The starting design is an 82-residue minibinder that lays its β-sheet against an Aeromonas protein containing an antitoxin Xre/MbcA/ParS-like toxin-binding domain.

Target: MGEKSPFRVATREELLARGYVLSLAELNLPASPELDEIVSVLQTQRGTVALAVWFQSANGWLGSASPADVVRRVSPGEMSDVLHAARREVAPVEHG

Starting binder: SMLIYFFDDPENGREIYIFADSDGDFYVFVDENGRRRFRRWSREDARRLTIEDLRRLLLGLSESELRDMYRIALELIRRANQ

Here is the predicted structure of the unmutated complex.
């Protein structure tokens, strides 16, 4: 592997220090039936890391807020918006 | 534990992390002074990852840096699929 690469192995502690988490549990999102439904929709992405990444990423359907930030507001109307965004995430591409 | 490579890119004001998970998905996280961009390739898409995919995502890297990152990405993906 690259003998003079400026790129190095990072630790999980380094990711945490920059605010990245790699599991949904580490996001500490408020539990709710709405969150459970959102997660159920996303499960087709297979795996904990994919869920964590999605929840932490700016989302165009949410006005560039992340789904995690929106979920933390605990607003029923906004939870419906997150569910819609999740459905868009897993929807088949209809017009390529 | 998951192997993560860190790429410090101060000329473009960003820090880049790349890794693959046990499902074989490949990820690029970019931190630009607290603004986070994430790109995920599914297992199938990761197997078809190209250097152009990285160039389009990470504008401003030199050809040498892109080549090095691509080599590392392919090794991460290979390991995840063992």
């Amino acid at each position: 592997m690259g003998e003079k690469s400026p790129f190095r192995v990072a630790t999980r502690e380094e990711l945490l220090a920059r605010g990245y988490v790699l599991s949904l549990a580490e996001l500490n999102l408020p539990a709710s039936p709405e969150l459970d439904e959102i997660v159920s929709v996303l499960q087709t992405q297979r795996g904990t890391v994919a869920l964590a990444v999605w929840f932490q990423s700016a989302n165009g359907w949410l006005g560039s807020a992340s789904p995690a930030d929106v979920v933390r507001r605990v607003s029923p109307g906004e939870m419906s918006d997150v569910l819609h965004a999740a459905r868009r995430e897993v929807a088949p591409v209809e017009h390529g | 534990s998951m192997l993560i490579y860190f790429f410090d890119d101060p000329e473009n004001g960003r820090e880049i992390y790349i890794f693959a998970d046990s499902d074989g998905d490949f990820y690029v996280f970019v931190d630009e002074n607290g603004r986070r961009r994430f790109r995920r390739w599914s297992r199938e898409d990761a197997r078809r990852l190209t250097i152009e995919d990285l160039r389009r995502l990470l504008l401003g890297l030199s050809e040498s840096e892109l080549r090095d990152m691509y080599r590392i990405a392919l090794e991460l993906i290979r390991r995840a699929n063992q």

The binder's Ile4 and Phe6 form backbone hydrogen bonds with the target's Ala10 and Arg8, pairing the chains edge to edge. Further across the sheet, binder Tyr17, Tyr27, Phe29 and Phe38 cover a patch that includes target Leu15, Tyr20, Val49 and Val53. All structures and outcomes here are computed, and none has been checked by experiment. Each variant is built on the best design so far, called the reference.

## Proline at position 7

Does F7P make the binder less sticky toward the target? No, it is predicted to be about equally sticky, and the reference stays.

Binder Phe7, in the first strand, rests on the target's own Phe7, whereas proline finds no steady partner. The pose shifts, and the backbone bonds to target Arg8 and Ala10 disappear. The contacts do not explain why this costs so little.

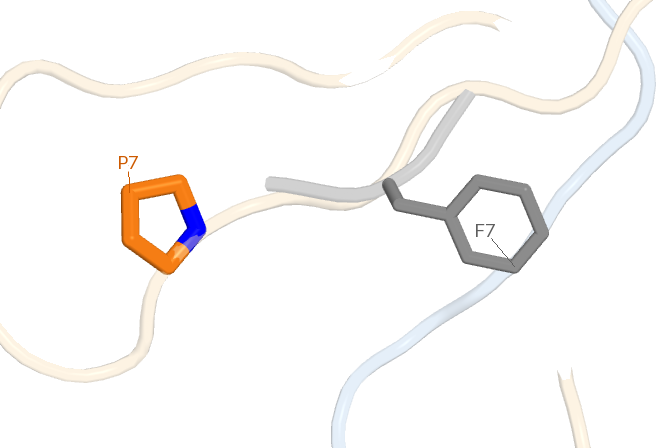
F7P, with the old binder laid onto the new pose, the old side chain gray and the new one orange; target residues, blue in the close-ups, are too distant to appear here. Here and below, any dashes link polar atoms that lie close in one sampled model; a bond that most other predictions lack is treated as absent in the text.

## Positions 19, 38 and 65

Does F19Y+F38L+E65R strengthen or weaken the complex? It greatly strengthens the modelled complex, and this variant becomes the reference.

Binder Tyr19 settles against target Val49, which phenylalanine only grazed. In the fourth strand, Leu38 keeps target Val53 and trades Ser57 for Tyr20 and Gln56, while helical position 65 remains marginal. Binder Met2 also gains contacts, and Tyr17 hydrogen-bonds to target Glu14. The sheet may fit more snugly, but this comparison credits no single edit.

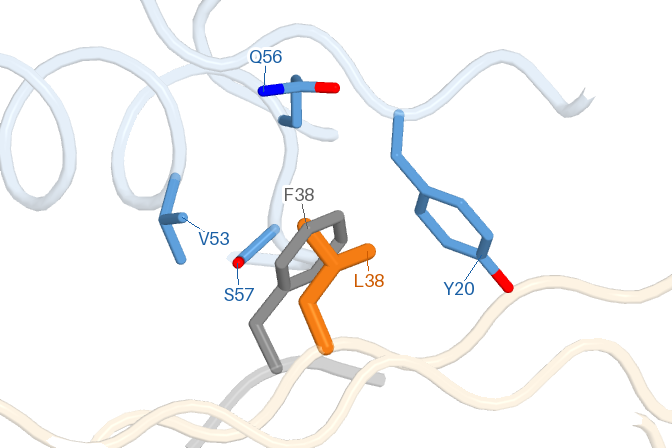
F38L with target Tyr20, Val53, Gln56 and Ser57.

## Positions 4, 5 and 17

Would I4L+Y5N+Y17W bind more weakly than the reference, or more strongly? Far more weakly, by prediction, so the edits are dropped.

In the reference, binder Ile4 and Tyr17 share target Ala10 and Leu15, and Tyr5 covers target Val9. The variant cannot be placed reliably. Tryptophan lacks tyrosine's hydroxyl and may crowd the site, while asparagine offers less packing surface.

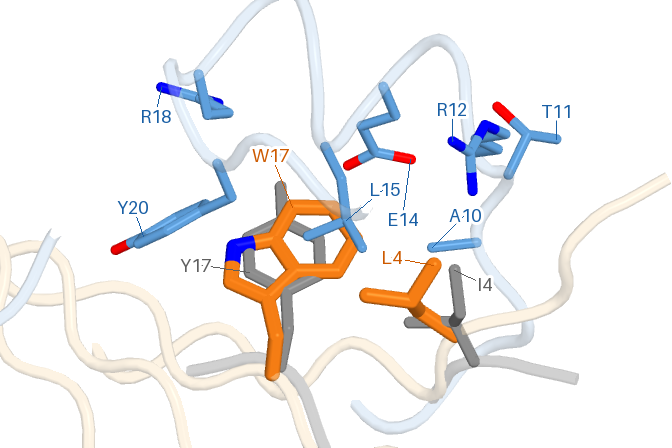
Y17W and I4L laid onto the earlier pose, near target Ala10, Glu14, Leu15 and Tyr20.

## Glutamate at position 8

How does D8E fare against the target? It fares far worse in the prediction, and the binder keeps Asp8.

This first-strand aspartate only brushes target Pro6, yet lengthening it by one methylene leaves no dependable pose. So slight a contact does not account for the loss.

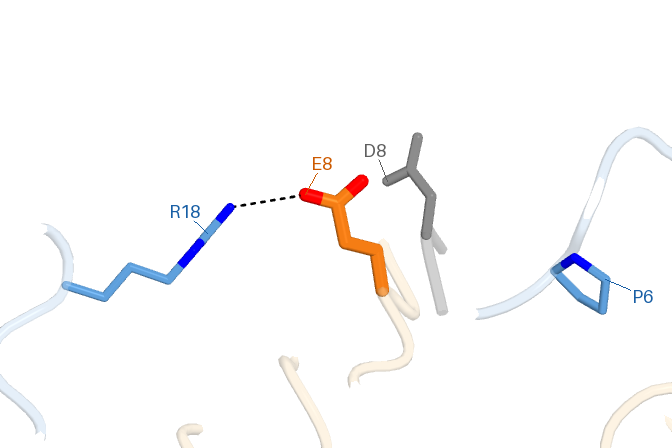
D8E with target Pro6 and Arg18.

## Positions 15, 27, 31 and 36

Does E15Y+Y27V+D31W+R36F enhance binding? No, it sharply reduces predicted binding and is set aside.

Binder Glu15 forms a salt bridge with target Arg18, while Tyr27, Asp31 and Arg36 hydrogen-bond to target Ala50, Tyr20 and Gly19, respectively. The variant's placement is uncertain. Removing so many polar groups together is a plausible cause.

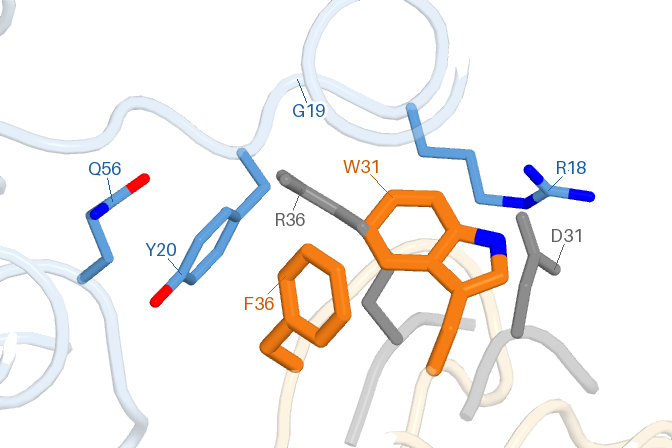
R36F and D31W with target Arg18, Gly19, Tyr20 and Gln56.

## Positions 21, 30 and 38

With D21E+V30M+L38P, does the binder become less sticky? Yes, it is computed to be much less sticky, so the reference holds.

Binder Asp21 lies against target Val49, and both Val30's backbone and Leu38 engage target Tyr20. No convincing pose survives the edits. Proline lacks a backbone NH and may distort the fourth strand, although the other edits could contribute.

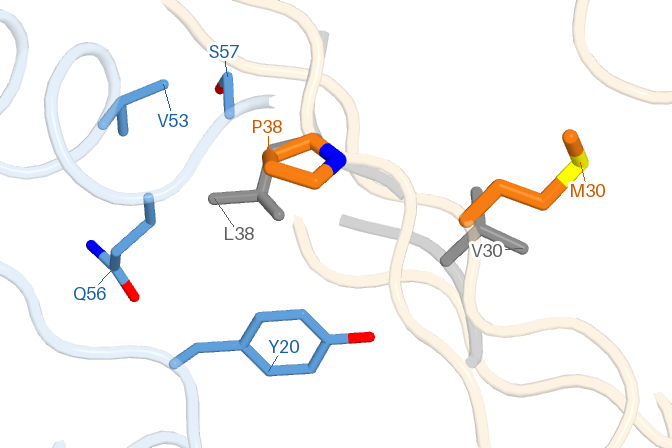
L38P and V30M laid onto the earlier pose, beside target Tyr20, Val53, Gln56 and Ser57.

## Tyrosine at position 2

Does M2Y strengthen or weaken the complex? It is predicted to weaken it severely, and the binder retains Met2.

This loop methionine leans on target Arg12 and Leu22. With tyrosine, the binder has no clear seat, perhaps because a rigid ring cannot adapt as the flexible chain does.

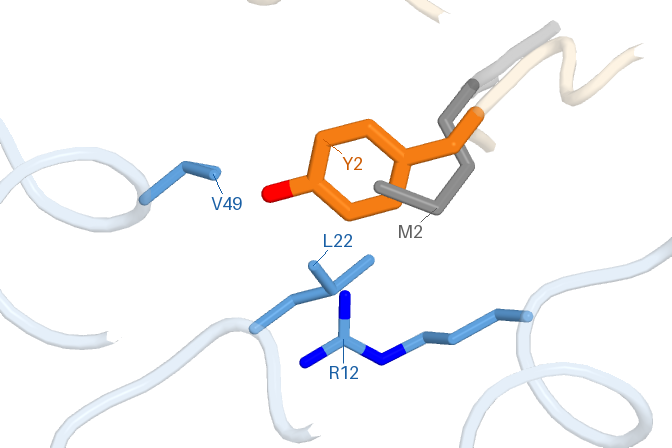
M2Y laid onto the earlier pose, near target Arg12, Leu22 and Val49.

## Phenylalanine at position 19

Would Y19F bind more weakly or more strongly? More strongly, according to the prediction, making it the new reference.

The restored second-strand phenylalanine keeps target Val49 and adds Leu22, although binder Met2 leaves target Arg12 and binder Phe29 leaves target Leu15. These nonpolar neighbors seem to prefer a ring without a hydroxyl. The earlier gain therefore probably came from F38L, E65R or both.

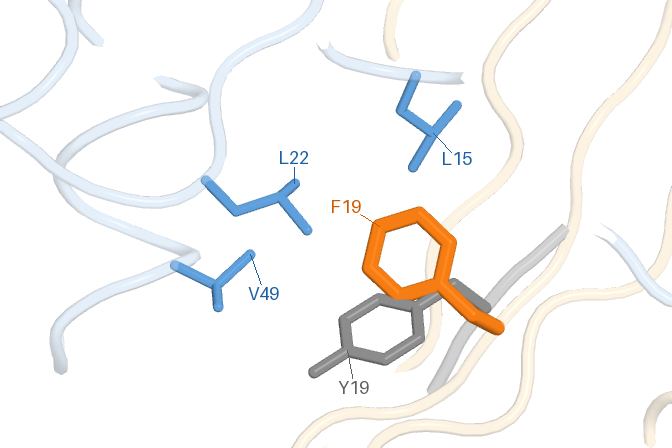
Y19F with target Leu15, Leu22 and Val49.

## Tyrosine at position 7

How does F7Y fare compared with the reference? Its computed binding is far worse, and the edit is discarded.

The new ring still meets target Phe7 and also reaches Pro6. Elsewhere some contacts form, but binder Tyr17 loses target Glu14 and binder Phe29 loses target Leu22. Since proline was tolerated here in the starting design, these distant changes may matter more than the local packing.

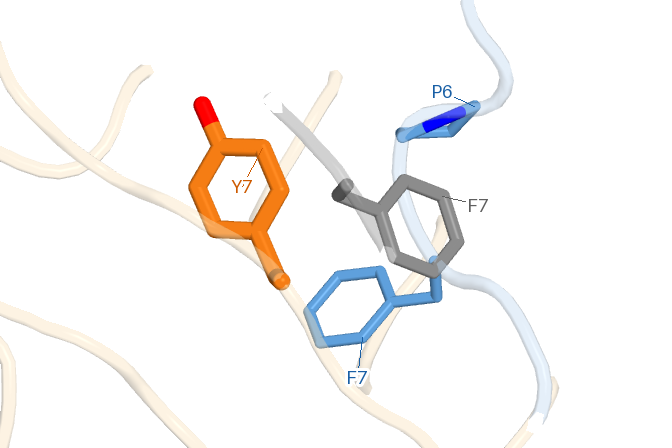
F7Y with target Pro6 and Phe7.

## Positions 3, 4, 15 and 29

Does L3A+I4F+E15Q+F29R enhance binding? No, predicted binding falls steeply, and the reference is unchanged.

Binder Leu3 and Ile4 cover target Val9, Ala10 and Leu15, Glu15 pairs with target Arg18, and Phe29 sits between target Tyr20 and Val53. The variant yields no trustworthy pose. Burying arginine in that nonpolar patch is one suspect, and reshaping the loop is another.

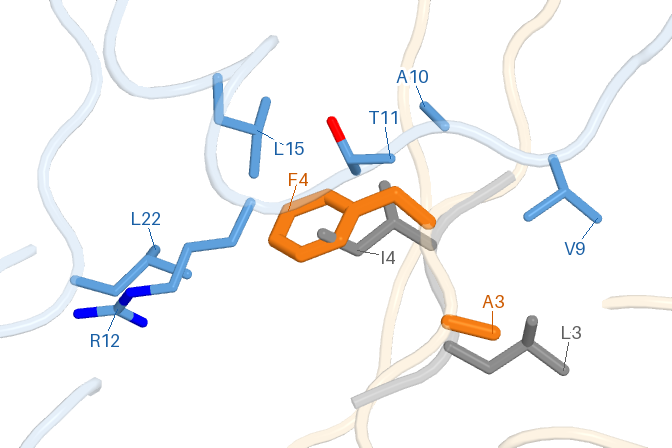
I4F and L3A laid onto the earlier pose, near target Val9, Ala10 and Leu15.

## Positions 6, 20, 38 and 50

Does F6K+A20V+L38A+T50Y leave the binder less sticky? Yes, far less sticky as modelled, so it is not carried forward.

Binder Lys6 preserves the backbone bond to target Arg8 and gains a salt bridge to Glu14, but brings its positive charge near target Arg8 and Arg18. Binder Ala38 hardly reaches the target, and Tyr17 loses its hydrogen bond. Binder positions 20 and 50 make no lasting contact before or after. Repulsion and lost packing may both contribute.

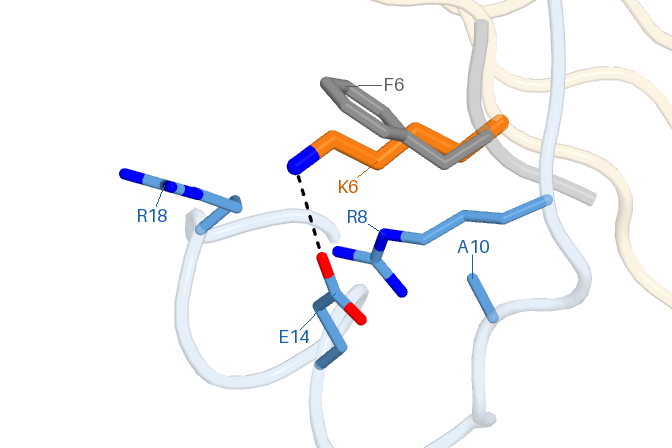
F6K with target Arg8, Ala10, Glu14 and Arg18.

## Positions 5, 23, 29 and 40

Does Y5W+D23L+F29S+R40E strengthen or weaken the complex? It greatly weakens the predicted complex, and the reference stands.

Binder Tyr5 lies on target Phe7 and Val9, Asp23 is peripheral, and Arg40 sits near the like-charged target Arg46. Reversing that charge could help in principle, but the variant has no reliable pose. Losing binder Phe29's ring from target Tyr20, Leu22 and Val53 may outweigh any benefit.

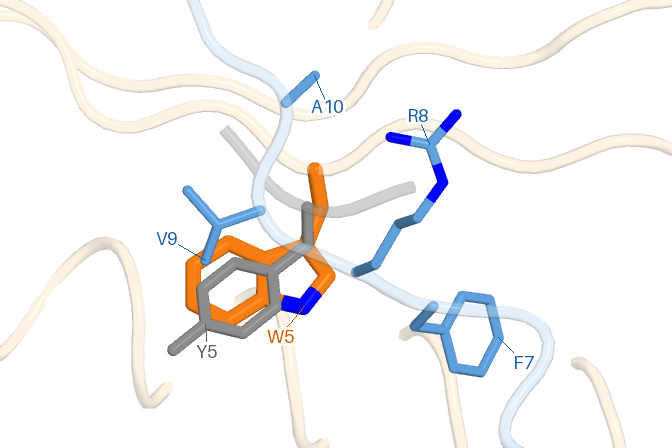
Y5W with target Phe7, Arg8, Val9 and Ala10.

## Glutamine at position 15

Would E15Q bind more weakly or more strongly? Probably neither: predicted binding is roughly equal, and the reference keeps Glu15.

Glutamine gives up the salt bridge to target Arg18 but still rests against it. The charge appears dispensable, which suggests that the other edits drove the loss in L3A+I4F+E15Q+F29R.

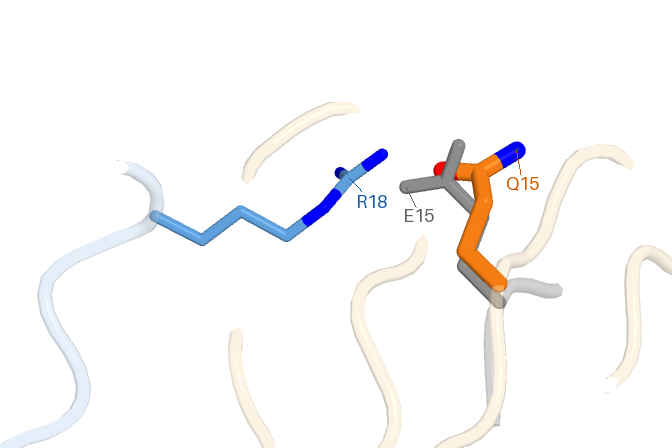
E15Q with target Arg18.

## Positions 23, 38, 65 and 71

How does D23L+L38M+R65F+R71L fare? It fares better in the prediction and becomes the reference.

Binder Met38 keeps target Tyr20 and Gln56 but releases Val53, and Phe65 takes over arginine's contact with target Pro6. Binder Leu23 only skims target Gly47, and Leu71 has no steady partner. Meanwhile, binder Phe19 and Phe29 both reach target Leu15. Better nonpolar packing is a reasonable explanation, though no edit is isolated.

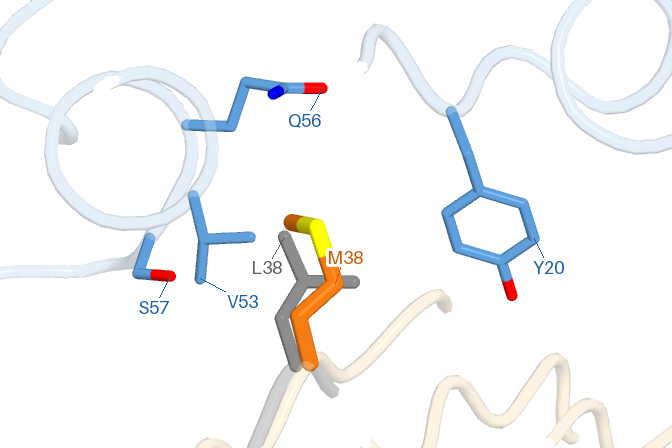
L38M with target Tyr20, Val53, Gln56 and Ser57.

## Positions 5, 6, 27 and 72

Does Y5E+F6L+Y27I+I72V enhance binding? No, it is expected to reduce binding heavily, and the edits are left behind.

Binder Leu6 and Val72 keep their predecessors' contacts, but Glu5 only grazes target Phe7 and Val9. Binder Ile27 still touches target Ala50 while losing the hydrogen bond to it and the packing on Val49 and Val53. The pose shifts, plausibly because both tyrosines helped hold it.

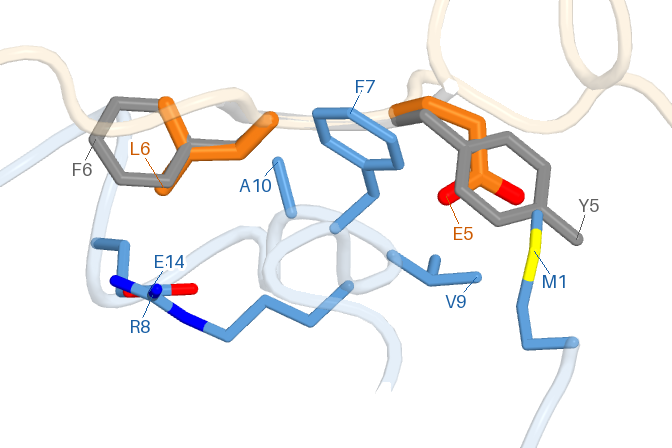
F6L and Y5E, with the old binder laid onto the new pose, near target Phe7, Arg8 and Val9.

## Tyrosine at position 29

With F29Y, does the binder become less sticky? Yes, it is predicted to be much less sticky, so Phe29 stays.

Either third-strand ring contacts target Leu15, Tyr20, Leu22 and Val53, so the contacts alone do not explain the drop. The likely cost is burying a hydroxyl without a hydrogen-bond partner.

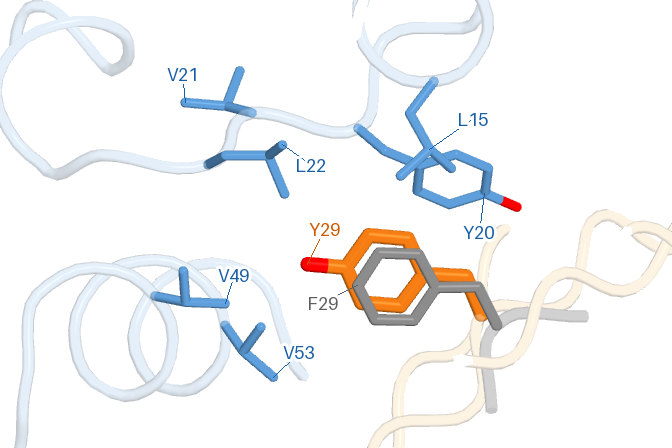
F29Y with target Leu15, Tyr20, Leu22 and Val53.

## What does this target want from a binder?

The best design overall carries D23L+F38M+E65F+R71L relative to the start. It is predicted to bind far better, with a confidently modelled interface.

Final binder: SMLIYFFDDPENGREIYIFADSLGDFYVFVDENGRRRMRRWSREDARRLTIEDLRRLLLGLSESFLRDMYLIALELIRRANQ

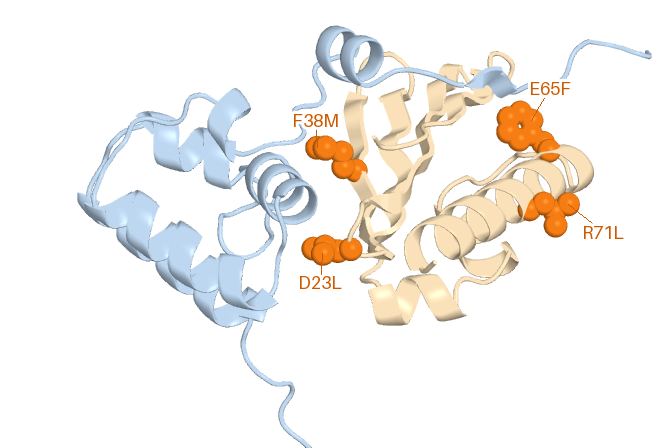
The final complex, with the target pale blue, the binder pale orange and side chains that differ from the start as orange spheres.

The predictions favor a binder edge whose Ile4, Phe6 and Asp8 pair through their backbones with target Ala10, Arg8 and Pro6. Beside it, they favor plain phenylalanine rings at binder positions 19 and 29, over the patch formed by target Leu15, Tyr20, Leu22, Val49 and Val53. Tyrosine appears to suit binder positions 17 and 27, where it can hydrogen-bond to target Glu14 and the backbone of Ala50. Leucine or methionine at binder position 38 accompanies improvement, although the evidence at 17, 27 and 38 comes only from combined edits.

On the binder, the predictions disfavor tyrosine at 2, 7, 19 and 29, and glutamate at 8. Less certainly, they also argue against charged or small polar residues at 29, lysine at 6, and alanine or proline at 38. The salt bridge to target Arg18 appears optional, so the modelled preference is for intact strand pairing and close nonpolar packing, with hydroxyls placed where they have partners.